Side-chain edits in a minibinder against an ArsR family regulator

A binder for a helical protein surface has to cover exposed nonpolar side chains without crowding them or stranding the nearby charges away from water. That was the problem at this site on an ArsR family transcriptional regulator from Allisonella, where leucines and aromatic rings lie among lysines, aspartates and other polar residues. None of these binders was made or tested, so all structures and outcomes are computed predictions.

The target sequence: MKEFYSITTKCLKAIADPKRLRIIDMLSIHERCASDILEEFQVTQPTLSHDMKILSEAGLVNSRKIGKKVSYTLNHENLNHLLTQLGSVFQPKSGIRENA

The starting binder, a helical miniprotein of 86 residues: GEEELEELLEKFEEVAERAEEIDSEEEFRELISEVLIPSDILLILRIVYGNRPLPPEMRELLEDFAAFQRENHPDAPNYAEPFENQ

Structure prediction before any mutation:
């Protein structure tokens, strides 16, 4: 059936939040640790961990442990895929093109 | 600006909420086209890649949307402009 629908919906839910979209913006520049993100927002550490879990489960953020700290990177490939899938919606109806 | 971003976030929330009731790809594509417009996608590209070179597949998407926008919405903001010098 339509895995495209399920994955795209999960991603849209993950970014349909002001904090999470701003987190994506921060990570688009470079890798950030949790303390860097906490400095930018007025949220508790459990609240940030919840948001990062949502982003990670949607496949938009990767995490890794560096010692006792957690660091985050943006999953550019999955974000690109999301944007391409959304963009395909606006293709003309004559978008059936065979590769020759 | 920030007002354009907040409007975009509201659109994403609407899509996500309504998509829960949708059971087909065709209905999902119709929902996206109803709520979003190509300039919304260009705005996301500007946010994510505005300070970085576009990947090749994103450049092709940008060019398709820029052409569509010029043809159908010539007075809309040109969100592709930051990438035209790459």
């Amino acid at each position: 059936m339509k895995e495209f629908y399920s994955i795209t919906t999960k991603c849209l839910k993950a970014i349909a939040d002001p904090k999470r979209l701003r987190i994506i913006d921060m990570l688009s520049i470079h890798e950030r640790c949790a303390s860097d993100i906490l400095e930018e927002f007025q949220v508790t550490q459990p609240t940030l961990s919840h948001d990062m879990k949502i982003l990670s489960e949607a496949g938009l953020v990767n995490s890794r442990k560096i010692g006792k700290k957690v660091s985050y990177t943006l999953n550019h490939e999955n974000l690109n895929h999301l944007l391409t899938q959304l963009g395909s919606v606006f293709q003309p109806k004559s978008g059936i093109r065979e590769n020759a | 600006g920030e007002e354009e971003l907040e409007e975009l976030l509201e659109k994403f929330e609407e899509v996500a909420e309504r998509a829960e009731e949708i059971d087909s790809e065709e209905e999902f594509r119709e929902l996206i086209s109803e709520v979003l417009i190509p300039s919304d996608i260009l705005l996301i590209l500007r946010i994510v890649y505005g300070n970085r070179p576009l990947p090749p597949e994103m450049r092709e998407l940008l060019e398709d949307f820029a052409a569509f926008q010029r043809e159908n919405h010539p007075d809309a903001p040109n969100y592709a402009e930051p990438f035209e010098n790459q």

Each design carried one edit to the parent, meaning the best binder up to that point, and an edit was carried forward only if it improved on that parent. Edited positions always belong to the binder.

The first design changed I to L at position 41, in helix 3, where the isoleucine lay against the target's L86 and F90. For this binder, the edit was predicted to be binding-neutral. Leucine kept both partners, and binder D64 gained a hydrogen bond to target Q91. The two isomers probably covered this nonpolar patch about equally well.

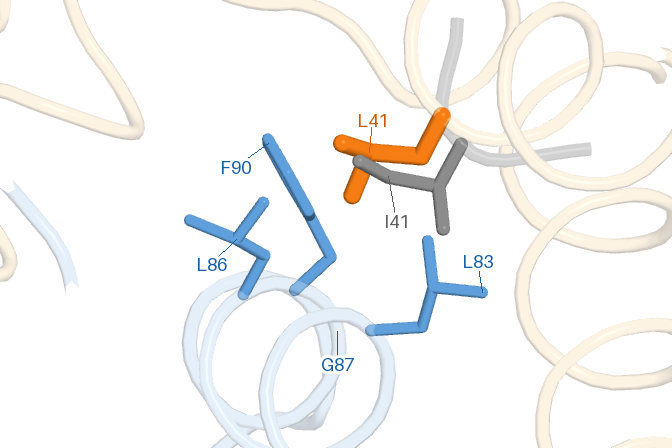
I to L at position 41 near target L86 and F90, with the old side chain gray, the new one orange and target residues blue. Dashes in these pictures mark polar contacts in a single prediction; a bond that most other predictions lack is treated as absent in the text.

Farther along helix 3, V to R at position 48 replaced a valine that touched the target's L79. In this variant, predicted recognition of the target was poorer, and valine stayed. No reliable bound arrangement emerged, so there were no new contacts to read. A plausible cause was the cost of fitting a long, charged side chain against a leucine.

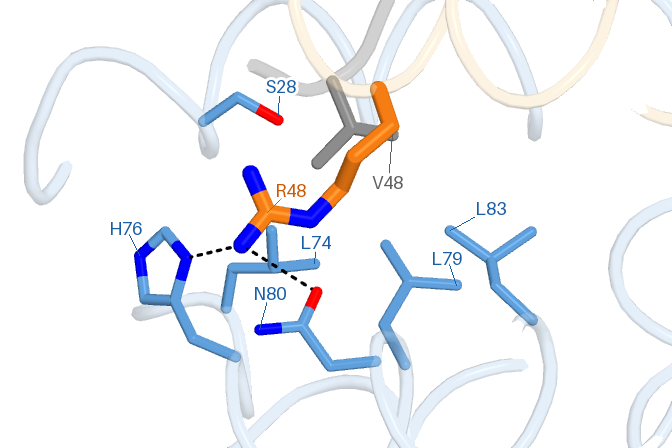
V to R at position 48, with target H76, L79, N80 and L83.

In helix 2, E to Y at position 25 replaced a glutamate that only grazed the target's K2. With this edit, the binder was expected to bind equally well. The tyrosine met target F4, and binder A19 reached target T9. The aromatic contact may have been too exposed to add much.

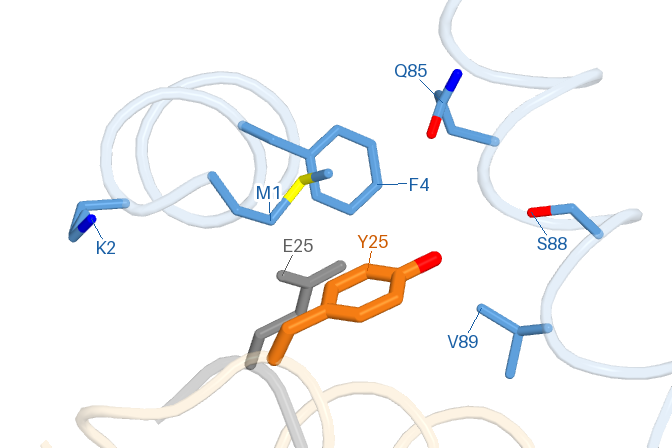
E to Y at position 25, with target M1, K2 and F4.

The edit I to F at position 47 altered a helix 3 residue resting on the target's D25. It was computed to be neutral for binding. The ring spanned target L21, R22 and D25, and binder E2 formed a salt bridge with R22, but binder L9 lost its contact with L21. The gains and the loss may have cancelled.

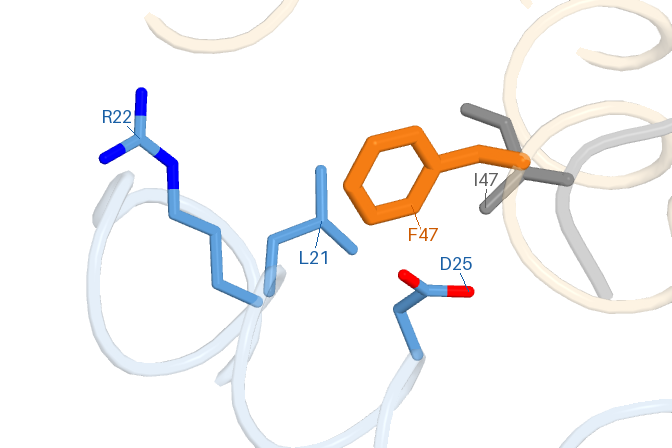
I to F at position 47, beside target L21, R22 and D25.

In the loop after helix 3, P to Y at position 55 replaced a proline that scarcely reached the target's N80. Modelled recognition was intact in this variant. Tyrosine settled against N80 and binder A19 met target T9, while binder I41 parted from target F90. Covering a polar amide with a ring probably offered little hydrophobic benefit.

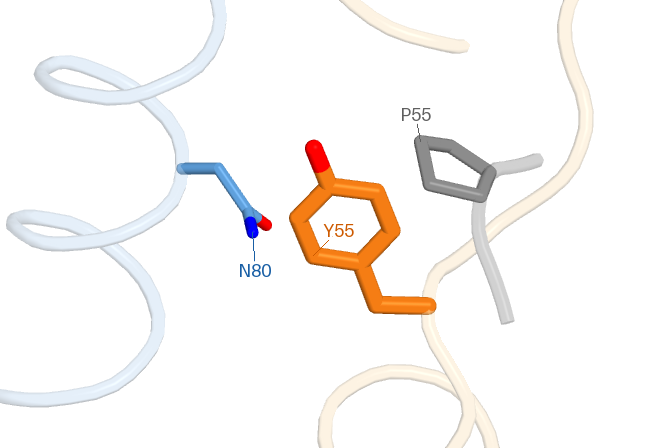
P to Y at position 55, beside target N80.

In helix 1, E to Q at position 20 removed the charge from a residue that lay against the target's K13 and formed a salt bridge with it. The edited binder was predicted to bind as well as the parent. Glutamine only brushed target T9 and K13, while binder R52 came to rest on target S28. Exposed salt bridges compete with water, which could explain why this one was dispensable.

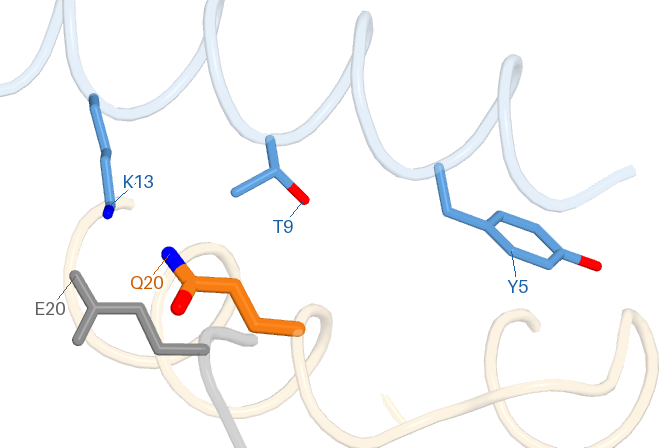
E to Q at position 20, with target Y5, T9 and K13.

The edit S to N at position 33 lengthened a helix 2 side chain at the fringe of the target's V89 and F90. For this binder, it made no appreciable difference to predicted binding. Asparagine hydrogen-bonded to the backbone of V89 and touched F90, and binder R52 met target H76. The new bond may simply have replaced one to water.

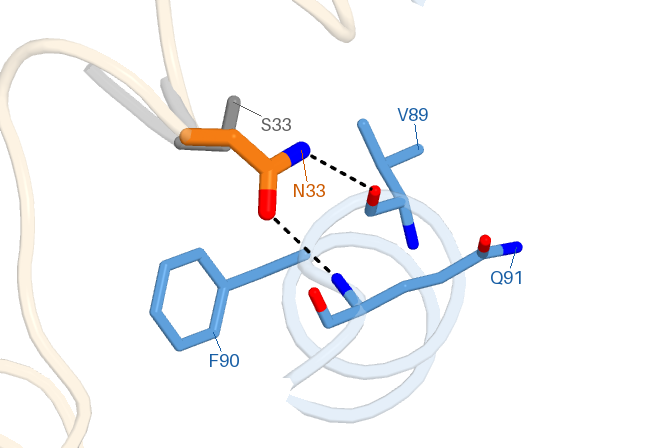
S to N at position 33, with target V89, F90 and Q91.

Back in helix 1, F to V at position 12 removed a ring that contacted the target's L12, I15 and A16. In this variant, computed recognition was preserved. Valine lost I15 but held the other two, suggesting that a smaller nonpolar group covered enough of this patch.

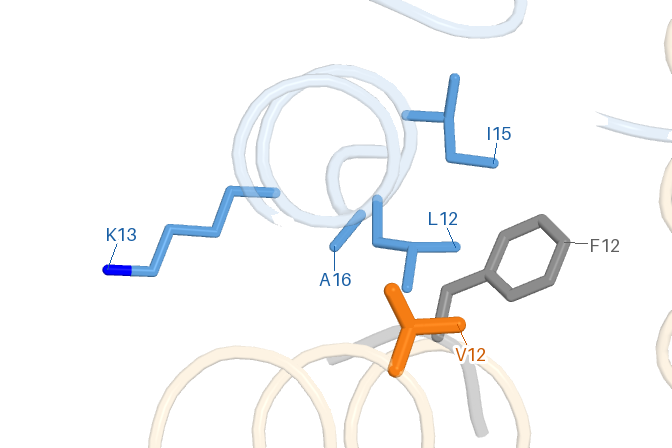
F to V at position 12, facing target L12, I15 and A16.

The edit P to Q at position 38 replaced a helix 3 proline that leaned on the target's F90. With glutamine there, the binder was expected to bind equally well. The F90 contact survived, perhaps because glutamine's methylene groups could stand in for the proline ring. Elsewhere, binder I47 and R52 gained contacts with target L21 and S28, respectively, and binder F28 lost target F4.

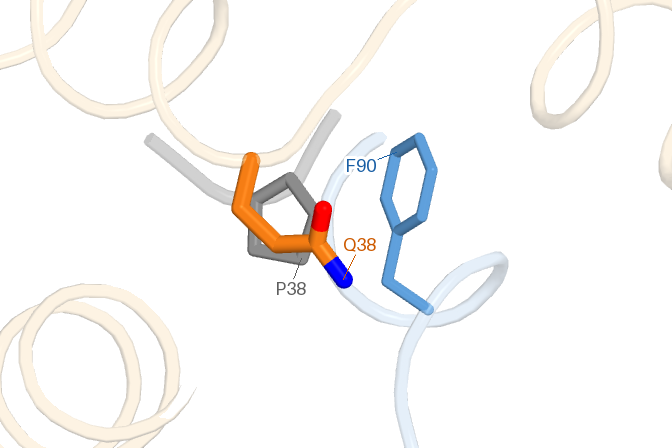
P to Q at position 38, beside target F90.

Another design made the edit E to S at position 25, shortening the helix 2 glutamate that skirted the target's K2. This was predicted to be binding-neutral, leaving the starting binder as the parent. Serine touched target Y5 and made a backbone hydrogen bond to it, but binder I41 lost target F90 and binder M58 lost target L83. With glutamate, tyrosine and serine faring alike, this position appeared permissive.

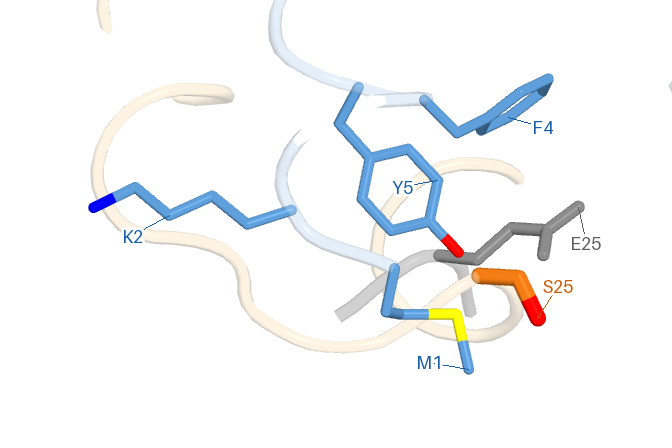
E to S at position 25, with target K2, F4 and Y5.

In helix 4, F to V at position 65 shrank a side chain lying against the target's G87 and F90. In this variant, predicted recognition was far better, and it became the parent. Valine kept the same partners, while new contacts joined binder F12 to target L86, binder I41 to target G87 and binder D64 to target Q91. Binder F28 lost target F4. Glycine lets a neighbouring helix approach closely, so the bulky ring may have been propping the surfaces apart, although the contacts alone did not explain the size of the gain.

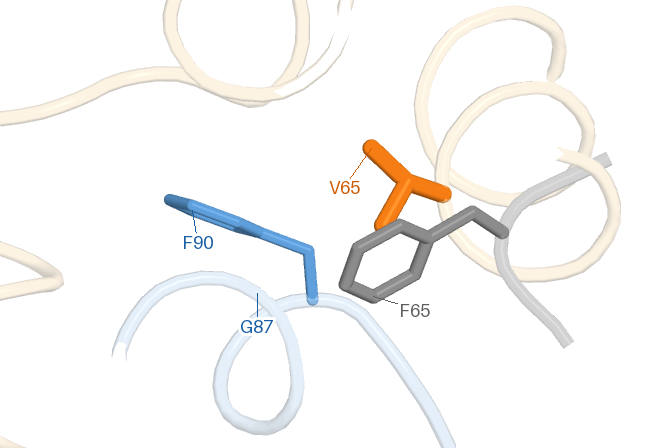
F to V at position 65, facing target G87 and F90.

On the parent carrying V65, A to S at position 16 added a hydroxyl to a helix 1 residue touching the target's T9, L12 and K13. The resulting binder was expected to bind about as well. Serine retained only K13. Binder L45 gained target L83, while binder R52 exchanged its links to target D25, S28 and I29 for a hydrogen bond to the S28 backbone. Alanine's lost contacts were probably minor or offset.

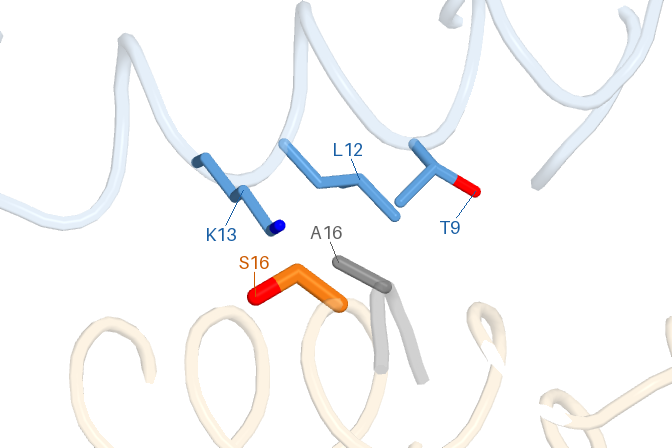
A to S at position 16, with target T9, L12 and K13.

One helical turn along, A to L at position 19 enlarged a residue that hardly reached the target's T9. For this binder, the edit was predicted to help binding, and it joined V65 in the parent. Leucine lay across target Y5, T8 and T9, probably burying surface that a methyl group could not cover. Binder L45, I47 and Y49 also gained target L83, D25 and H76, respectively. The improvement came despite binder F12 losing target L86 and binder R52 losing a salt bridge to target D25 and a hydrogen bond to target S28.

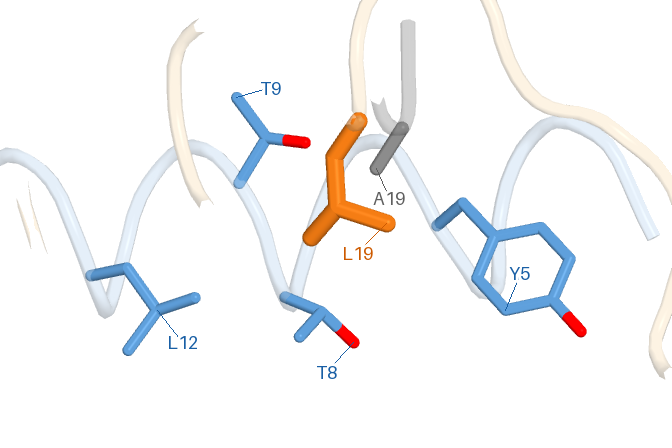
A to L at position 19, with target Y5, T8, T9 and L12.

In helix 4, M to L at position 58 replaced a flexible side chain resting on the target's N80 and L83. Modelled recognition was intact in this variant. Leucine kept both partners, apparently doing the same job. Binder R52 recovered its bonds to target D25 and S28, and binder V48 switched from target L79 to I24, but binder L45 and I47 lost their recently gained contacts.

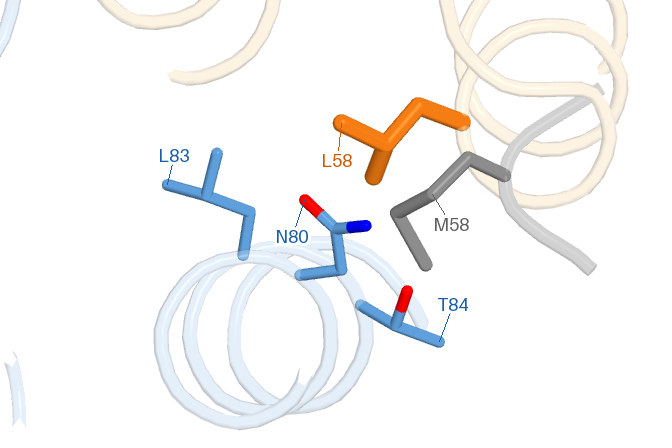
M to L at position 58, with target N80, L83 and T84.

The edit R to F at position 29 exchanged a charge for a ring where helix 2 touched the target's V89. With this edit, the binder was predicted to bind equally well. Phenylalanine kept V89 and also reached target K93. The arginine's hydrocarbon stem may already have supplied what the valine needed.

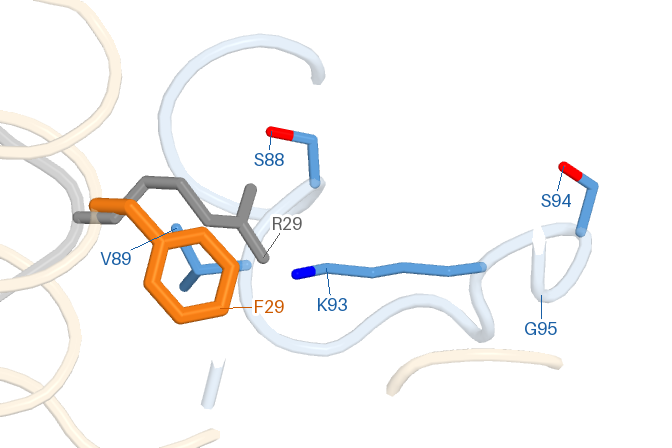
R to F at position 29, with target S88, V89 and K93.

In helix 4, D to E at position 64 lengthened an acid that touched the target's Q91 and P92 and hydrogen-bonded to Q91. The computed effect on binding was neutral. Glutamate kept only the hydrogen bond. Among other shifts, binder F28 gained target V89 and binder V65 lost target F90, so the edit seemed to redistribute contacts without improving the fit.

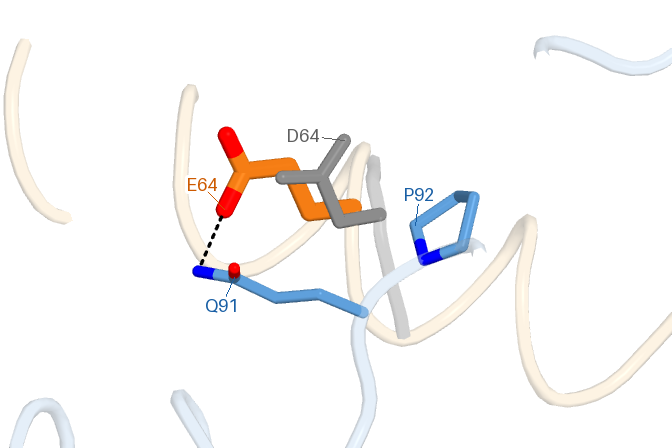
D to E at position 64, beside target Q91 and P92.

With the parent still carrying L19 and V65, I to L at position 44 moved the branch point of a helix 3 side chain touching the target's L83. In this variant, predicted recognition was better, and the edit was carried forward. Leucine held L83 and also reached target I15, while binder V48 gained a contact with L83. Branching farther from the backbone probably let leucine bridge two target helices, and it generally suits a helix better too.

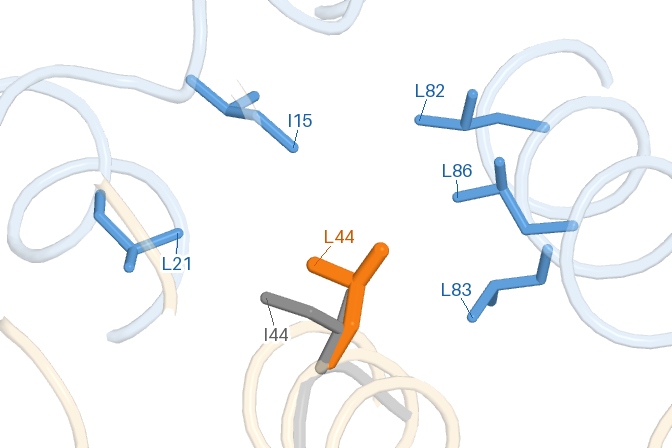
I to L at position 44, with target I15, L83 and L86.

The edit L to P at position 44 then replaced that leucine between the target's I15 and L83. With proline there, the binder was expected to bind worse, so leucine stayed. Proline touched only L83. Binder V48 lost target L83 and binder Y49 lost target H76, though binder L61 gained target T84. Proline has less reach than leucine and lacks the backbone amide hydrogen, so it likely both left a gap and disturbed helix 3.

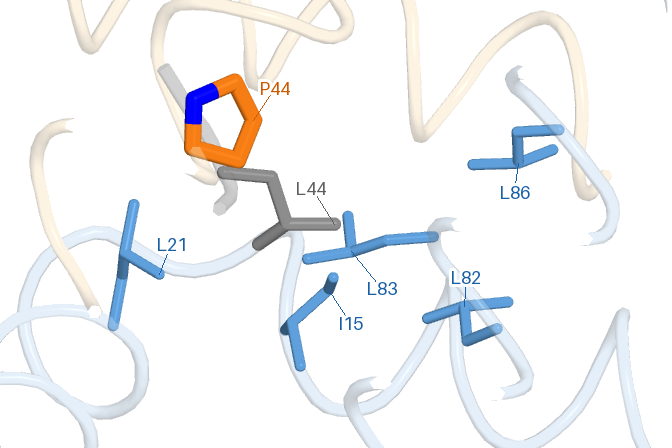
L to P at position 44, with target I15, L83 and L86.

The best design overall combined F to V at position 65, A to L at position 19 and I to L at position 44. It was predicted to bind far better than the starting binder, and its interface was modelled with confidence.

Its sequence: GEEELEELLEKFEEVAERLEEIDSEEEFRELISEVLIPSDILLLLRIVYGNRPLPPEMRELLEDVAAFQRENHPDAPNYAEPFENQ

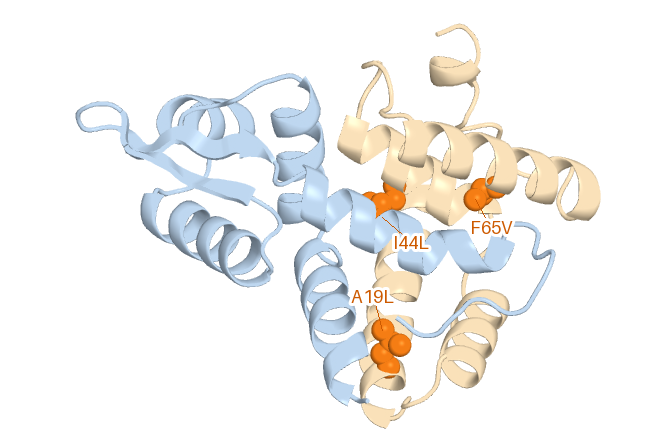
The whole final complex, with the target pale blue, the binder pale orange and the side chains that differ from the start as orange spheres.

The predictions favored nonpolar side chains sized to their places along the target's helices. The clearest preferences were a compact valine at binder position 65 beside target F90, a leucine at 19 over target Y5 and T8, and a leucine at 44 between target I15 and L83. Around these, binder L9, F12 and V15 covered the target stretch from L12 to L21, while binder I32, I41, L45, V48, M58 and L61 lined the helix bearing target L79, L83 and L86. Nonpolar substitutes were tolerated at positions 12, 41, 47 and 58.

Binder E20, Y49, R52 and D64 supplied polar links to target K13, N80, S28 and Q91, respectively, though removing the salt bridge at 20 or adding a hydrogen bond at 25 or 33 changed predicted binding little. For this target, the predictions favored refining the nonpolar fit over adding rings at positions 25, 29 or 55, and argued against a bulky ring at 65, a long charged side chain at 48 and a proline at 44.